The starting design is a 124-residue nanobody that sits with all three CDRs against a patch of helix, strand and loop on a bacterial hypoxanthine phosphoribosyltransferase, a purine salvage enzyme. All structures and binding effects here are computed, not measured.

Target sequence: MEKFDVISDIKEVLYTKEDLDNKCSELAERISEDYDGEIVAIGILKGAIPFMIDLVRKIKNSVVIDFMDVKSYEGTTTTGEVRILKDLSIKIEGKDVLIIEDIIDTGLTLSYLIEVLKSRGAKSLNVCTLLTKPARRKKEINVKYVGFEIEDNFVIGYGMDYNERYRNLPYIGILDERIYK

Starting nanobody: QVQLVETGGGLVQPGGSLRLSCAASGFTFKYYAMGWARQVPGKGLEWVSYIDFFGNTKYQSSVKGRFTISRDNAKSTVYLQMNSLKPEDTAVYYCARARGMTLSGPRLSDVDYWGQGTQVTVSS

This is the structural model for those sequences.
Amino acid sequence: MEKFDVISDIKEVLYTKEDLDNKCSELAERISEDYDGEIVAIGILKGAIPFMIDLVRKIKNSVVIDFMDVKSYEGTTTTGEVRILKDLSIKIEGKDVLIIEDIIDTGLTLSYLIEVLKSRGAKSLNVCTLLTKPARRKKEINVKYVGFEIEDNFVIGYGMDYNERYRNLPYIGILDERIYK
Amino acid sequence: QVQLVETGGGLVQPGGSLRLSCAASGFTFKYYAMGWARQVPGKGLEWVSYIDFFGNTKYQSSVKGRFTISRDNAKSTVYLQMNSLKPEDTAVYYCARARGMTLSGPRLSDVDYWGQGTQVTVSS
């Protein structure tokens, strides 16, 4: 605990480790009830890693995991295209696919990924996100599984970062404005 | 303010046809699985058909081959073409929006918004 405790940088703890574990159990139960067969879970690197691992270990179905690493193009306003830095290593044609995100704010990156994965012939496709910021939304999308709705605060921990820091915190906190402004 | 507004119901003789329409507004239509359910007089609510994000369709066995669900994402509208109607098809038909883009199977518990319903009566 002490190695991960950056108290001076954290304005407020938003969700504790226990809160996150309880939410993963709730979401996993719903996912387990909704799917009859094997699930291909696709985590969006790097932020979704802790959530995805905690979530899928609680799902009753067989889960095949894979990851994508994507970066939005800065300044593009025409399509919302993303650059795929690391693509899937497995085939998703004919598979039940579940996208795992840490947080959805604008929805632009996710809406692009949905169309890409649709074009690759997935049998089914749904989204699970730990956090959503409805106030930041620019593109509405249908997210079947939502952990928490949050206000427009700068959150870190449990995979979420500022300059690659804080990802390993076992909780989600609100970053003090002094750190990034 | 999600809205689902059904039209196209009415009275028809056995063997006839009707086309139901459901105009949707207040959400990004193309991302939702959409469907039809019906309430038969004196009985509970049952799924009839659904169409998902990919355009894949499913039908209750009693209507398969007679009913066709379709969607027009540009018009935010889902349709149910009902052919070879039988007296057993008499019901109030409801448009439904589901929480997921795709479904493993139709379940009423997946519906998060219902339309007002439209009456279909097939007189013997």

Residues are numbered sequentially along each chain, not by an antibody convention. CDR1 lies along the target loop carrying E140 and N142, and CDR2 rests against the helix carrying I114 and K118. CDR3 follows the target strand from S124 to N126 and reaches the acidic helix residues E33 and D34. Each variant is made from, and compared with, the best design so far, called the reference.

The F53->H variant's predicted affinity for the target decreases. In the reference, F53 of CDR2 leans on target I114 and K118, while the histidine variant cannot be placed reliably. A smaller, more polar ring probably covers this patch less well, and the starting design remains the reference.

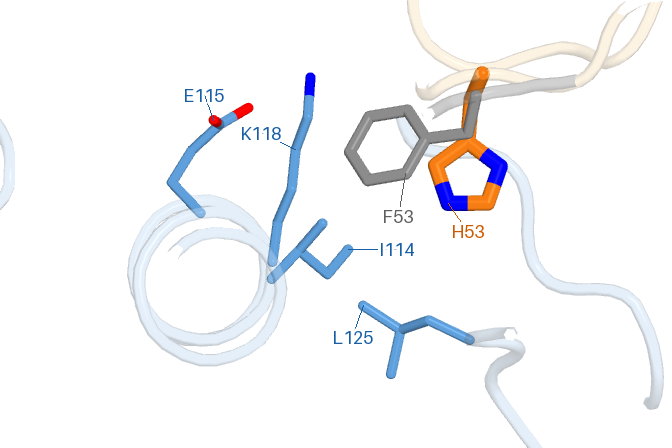
F53->H laid onto the earlier pose near target I114, E115, K118 and L125, with the old side chain gray, the new one orange and target residues blue. Only one of the repeated predictions is pictured each time, with dashes for its possible hydrogen bonds; the text counts only contacts that most of the models share.

What G105->R produces is much tighter predicted binding. The CDR3 glycine has no lasting contact, whereas arginine forms a salt bridge with target D36 and a hydrogen bond to the backbone of E33. A long, positive side chain appears well matched to this acidic stretch. Elsewhere, binder R99 loses a backbone hydrogen bond to target N142 but also escapes a close approach to the like-charged R30. This variant becomes the reference.

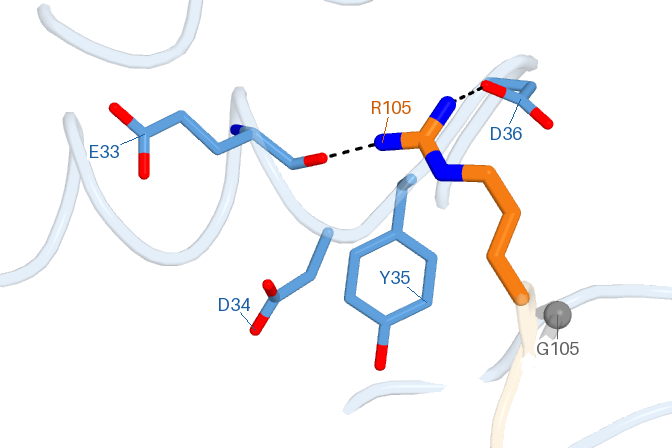
G105->R beside target E33, D34, Y35 and D36.

Computed affinity following S104->G turns out lower. The CDR3 serine hydrogen-bonds to the backbone of target D34, and glycine keeps no consistent contact. Losing that bond, perhaps along with some loop rigidity, is the likely cost, so S104 stays.

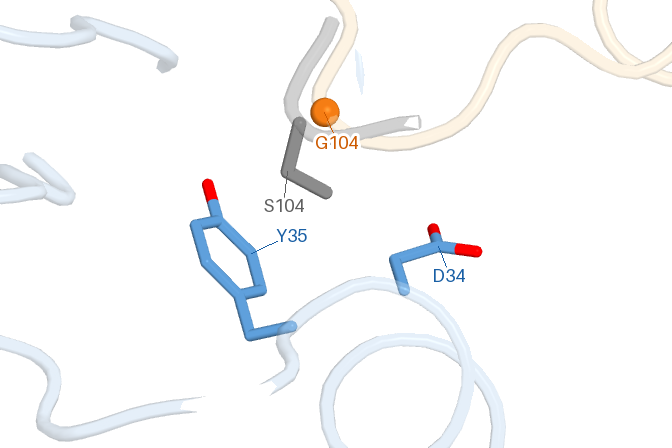
S104->G with target D34 and Y35.

Once S104->R is made, the modelled interaction with the target is weakened. Arginine gives up the serine's bond to target D34, lies against Y35 and D96, and forms a salt bridge with D96. It also comes close to target K123, and that repulsion, together with the lost bond, may outweigh the gains. The change is dropped.

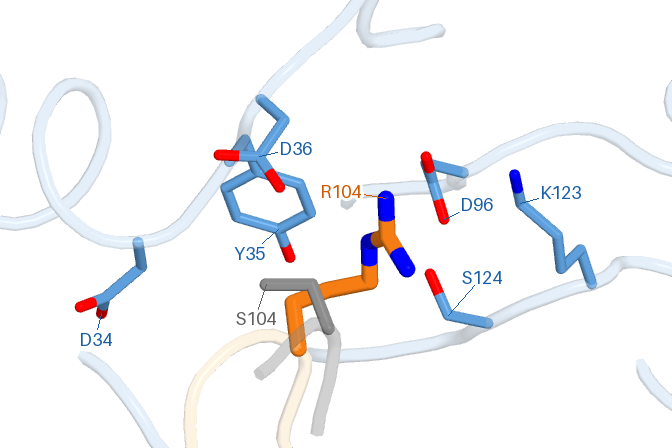
S104->R among target D34, Y35, D96 and K123.

With F27->H and G100->A together, predicted affinity falls. Binder position 27 only grazes target E140 with either ring. A100 keeps the glycine's backbone hydrogen bond to target N142 and adds contact with K144. Binder F54 gains contact with target K123, while binder R107 loses its hydrogen bond to the target E33 backbone. This could reflect a shift of CDR3, but neither change can be blamed alone, and neither is kept.

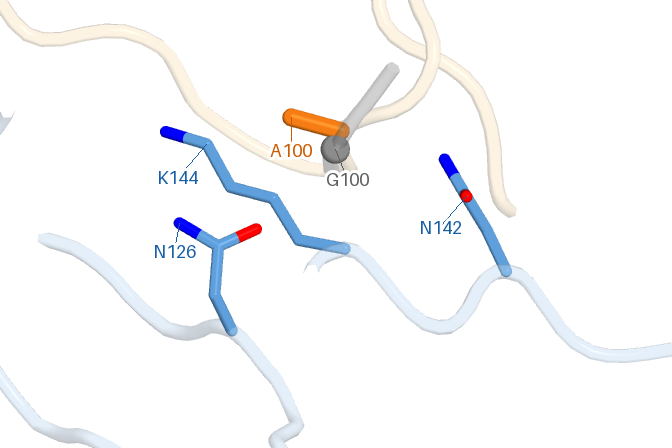
G100->A near target N126, N142 and K144.

What Y31->I and M101->L produce together is tighter computed binding. In CDR1, isoleucine preserves the backbone hydrogen bond to target N142 and extends the tyrosine's packing from I141 to E140 and N142 as well. In CDR3, leucine keeps the methionine's contacts with target I114 and L125 and its backbone bond to N126, while trading packing on N126 for N142. Binder K30 loses its salt bridge with target E115, and binder F54 picks up target K123. A closer fit of the branched side chains may more than repay the lost bridge, though their separate shares are unknown. Both enter the reference.

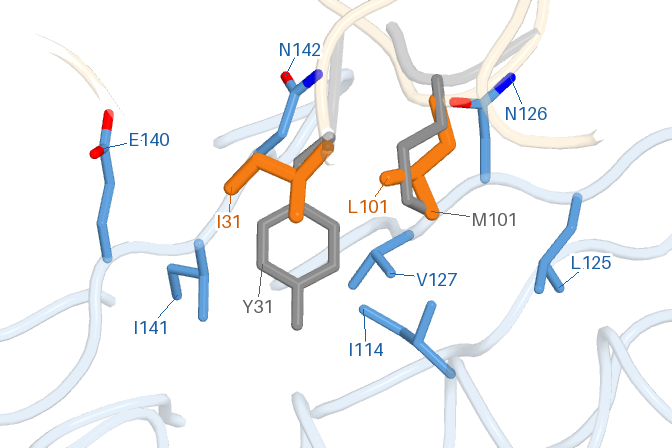
Y31->I and M101->L with target I114, L125, N126 and E140 to N142.

Predicted affinity following Y32->K turns out far lower. Y32 of CDR1 hydrogen-bonds to target E140 and rests against E140 and N142, whereas the lysine variant has no trustworthy bound arrangement. A positive charge near a glutamate might seem attractive, but it apparently cannot replace the ring and its hydroxyl. Y32 stays.

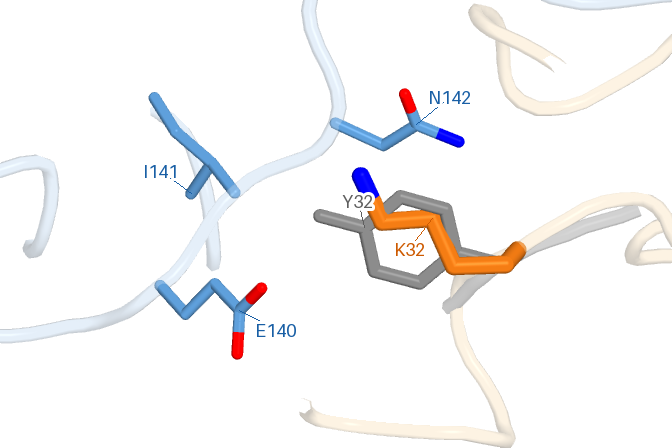
Y32->K beside target E140, I141 and N142.

Once L103->R and R105->H are made, the modelled interaction is severely undermined. Binder L103 only brushes target K144, and arginine there brings two positive charges together. H105 touches and hydrogen-bonds to target D36, but lacks the arginine's salt bridge and its bond to the E33 backbone. Either change could account for the loss, and both are discarded.

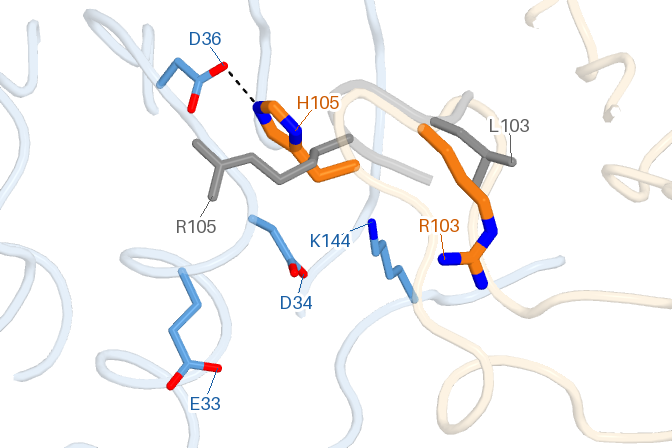
L103->R and R105->H with target E33, D34, D36 and K144.

The L101->V variant's computed affinity drops sharply. Valine retains the backbone hydrogen bond to target N126 but loses the leucine's packing against I114, L125 and N142, and binder T28 no longer packs against target E140. Valine is one carbon shorter and seems unable to reach this largely hydrophobic surface. The reference keeps L101.

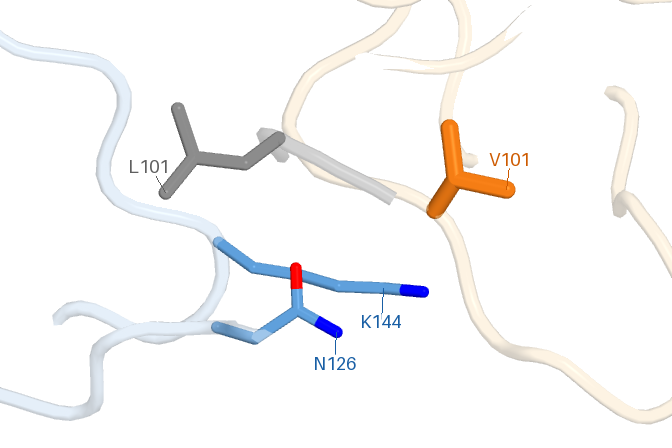
L101->V near target N126 and K144, with the old binder laid onto the new pose.

What Y32->K and S104->T produce is much weaker predicted binding. K32 merely skims target E140, I141 and N142, without the tyrosine's hydrogen bond or packing, and binder I31 loses its packing on N142. S104 makes only glancing contact with target D34 and Y35 in this reference, while threonine bonds to the D34 backbone and sits against Y35. Binder D110 also gains a salt bridge with target K144. Since Y32->K is very damaging alone, it is the likely cause, and the effect of threonine remains open. Neither is carried forward.

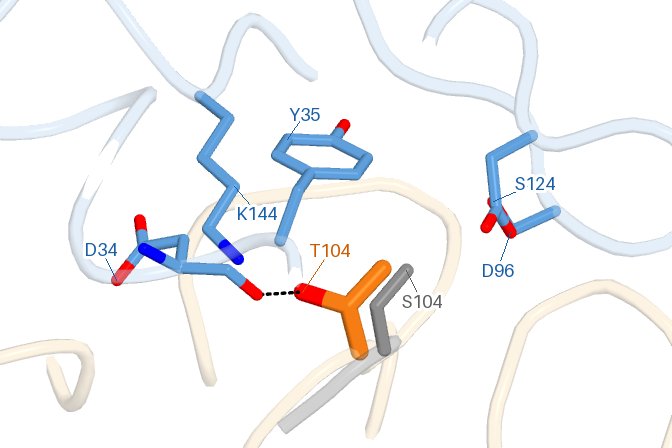
S104->T among target D34, Y35, D96 and S124.

Modelled affinity following A98->Q and S104->Y turns out lower. Binder position 98 hardly reaches target N142 as either residue. Y104 replaces the serine's light touch with packing across target D34, Y35, D36 and D96, and binder D110 again pairs with target K144. These added contacts do not explain the decline, and the reference is unchanged.

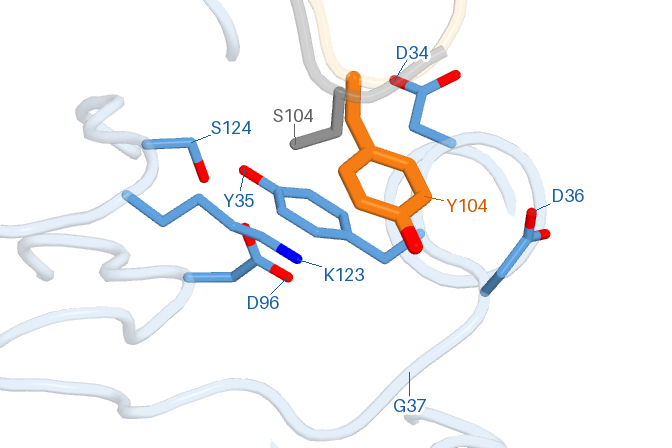
S104->Y with target D34, Y35, D36 and D96.

Once F53->Y and S104->N are made, the predicted interaction is strengthened. Y53 keeps the aromatic packing on target I114 and K118 and hydrogen-bonds to E115, in place of the backbone bond that F53 makes to K118 in the reference. N104 settles against target Y35, which serine only grazes, and hydrogen-bonds to S124. Each offers a polar group to a nearby partner with little added bulk, so either or both may be responsible. The pair becomes part of the reference.

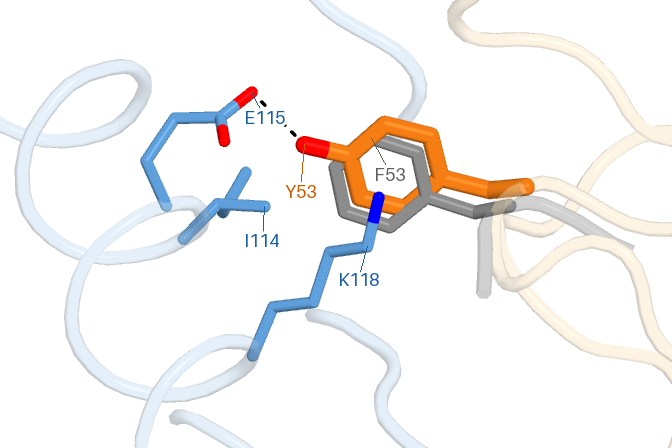
F53->Y beside target I114, E115 and K118.

With R99->Q and D110->W, computed affinity decreases greatly. Glutamine removes the like-charge approach of binder R99 to target R30, but scarcely meets N142 and K144. Tryptophan gives up the D110 salt bridge with target K144, spreads over R30, D34, K144 and Y145, and hydrogen-bonds to D34. Binder T102 gains a backbone bond to K144, yet binder T28 and Y32 lose packing on target E140, as does binder F54 on target K123. The lost bridge may matter, or the bulky ring may unseat the other loops. Neither change is retained.

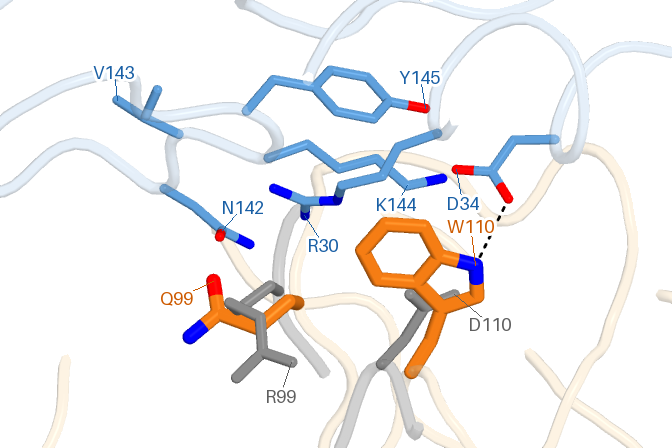
R99->Q and D110->W near target R30, D34, N142, K144 and Y145.

What T102->L produces is far weaker modelled binding. The CDR3 threonine lies against target S124 and hydrogen-bonds to L125 and N126, using both its hydroxyl and its backbone. Leucine makes backbone bonds to those two residues and packs more widely, on K118 and K123 to L125, but has no hydroxyl. Binder A98, L103 and R107 gain contacts, while T28 and I31 lose part of their hold on target E140 and N142. The strand seems to prefer a small polar neighbor here, and T102 stays.

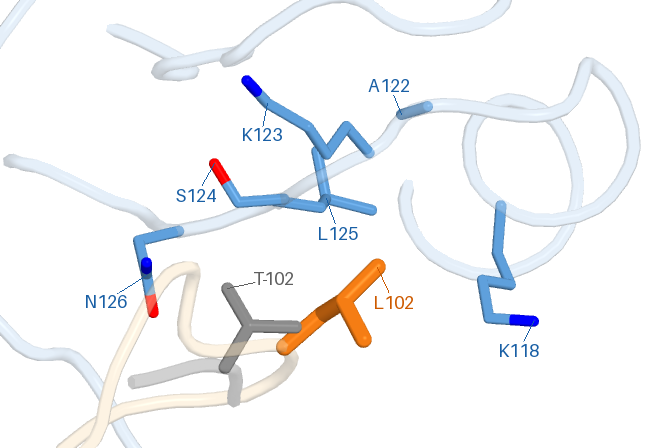
T102->L against target K118 and A122 to N126.

Predicted affinity following F27->S and R107->S turns out lower. Binder position 27 remains at the fringe of target E140. S107 loses both the arginine's salt bridge with target D34 and its bond to the E33 backbone. That is the more visible cause, although removing F27 could also disturb the shape of CDR1. Both changes are set aside.

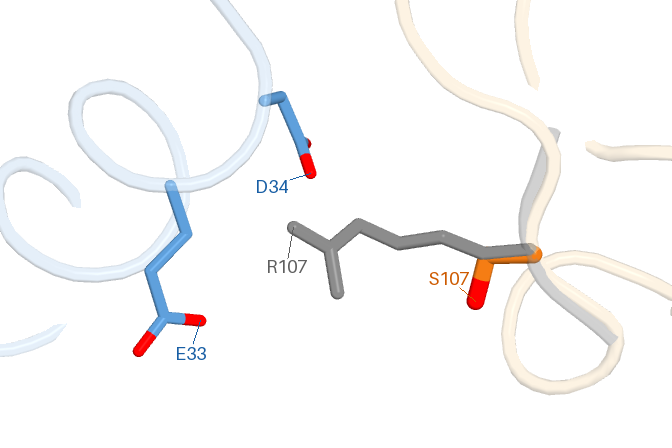
R107->S beside target E33 and D34.

The best design overall carries Y31->I, F53->Y, M101->L, S104->N and G105->R. It is predicted to bind far better than the start, and its interface is modelled with confidence.

Final nanobody: QVQLVETGGGLVQPGGSLRLSCAASGFTFKIYAMGWARQVPGKGLEWVSYIDYFGNTKYQSSVKGRFTISRDNAKSTVYLQMNSLKPEDTAVYYCARARGLTLNRPRLSDVDYWGQGTQVTVSS

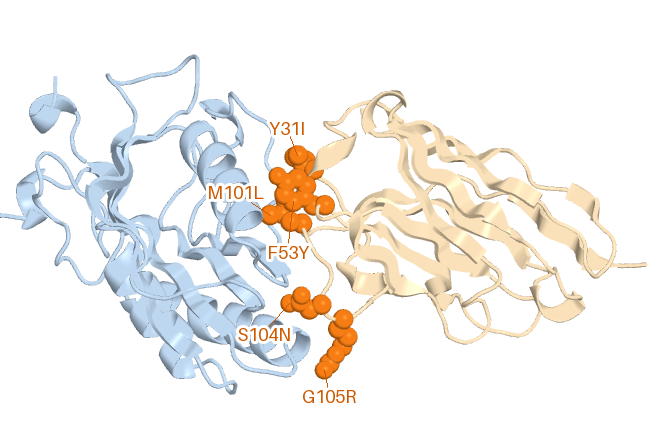
The whole final complex, with the target pale blue, the binder pale orange and side chains that differ from the start as orange spheres.

Against this target, the predictions favor a CDR3 that hydrogen-bonds along the S124 to N126 strand, with a hydrophobic side chain at binder position 101 long enough to reach target I114 and L125, and a small hydroxyl-bearing threonine at 102. They favor arginine at binder 105, and probably at 107, facing the target's acidic E33, D34 and D36. On either side they favor aromatic rings: binder Y32 on the target E140 loop, and phenylalanine or tyrosine at binder 53 on target I114 and K118. A modest polar residue appears to suit binder 104, and D110 complements target K144, although N104, D110 and I31 are supported only by paired changes.

The binder changes to avoid, on these predictions, are shortening 101 to valine, replacing T102 with leucine, and placing lysine at 32, histidine at 53, or glycine or arginine at 104. Positive charge near target K123 or K144 is also suspect. Extra bulk at binder 102, 104 or 110 adds contacts, yet the variants with leucine, tyrosine and tryptophan at those respective positions are all expected to bind more weakly.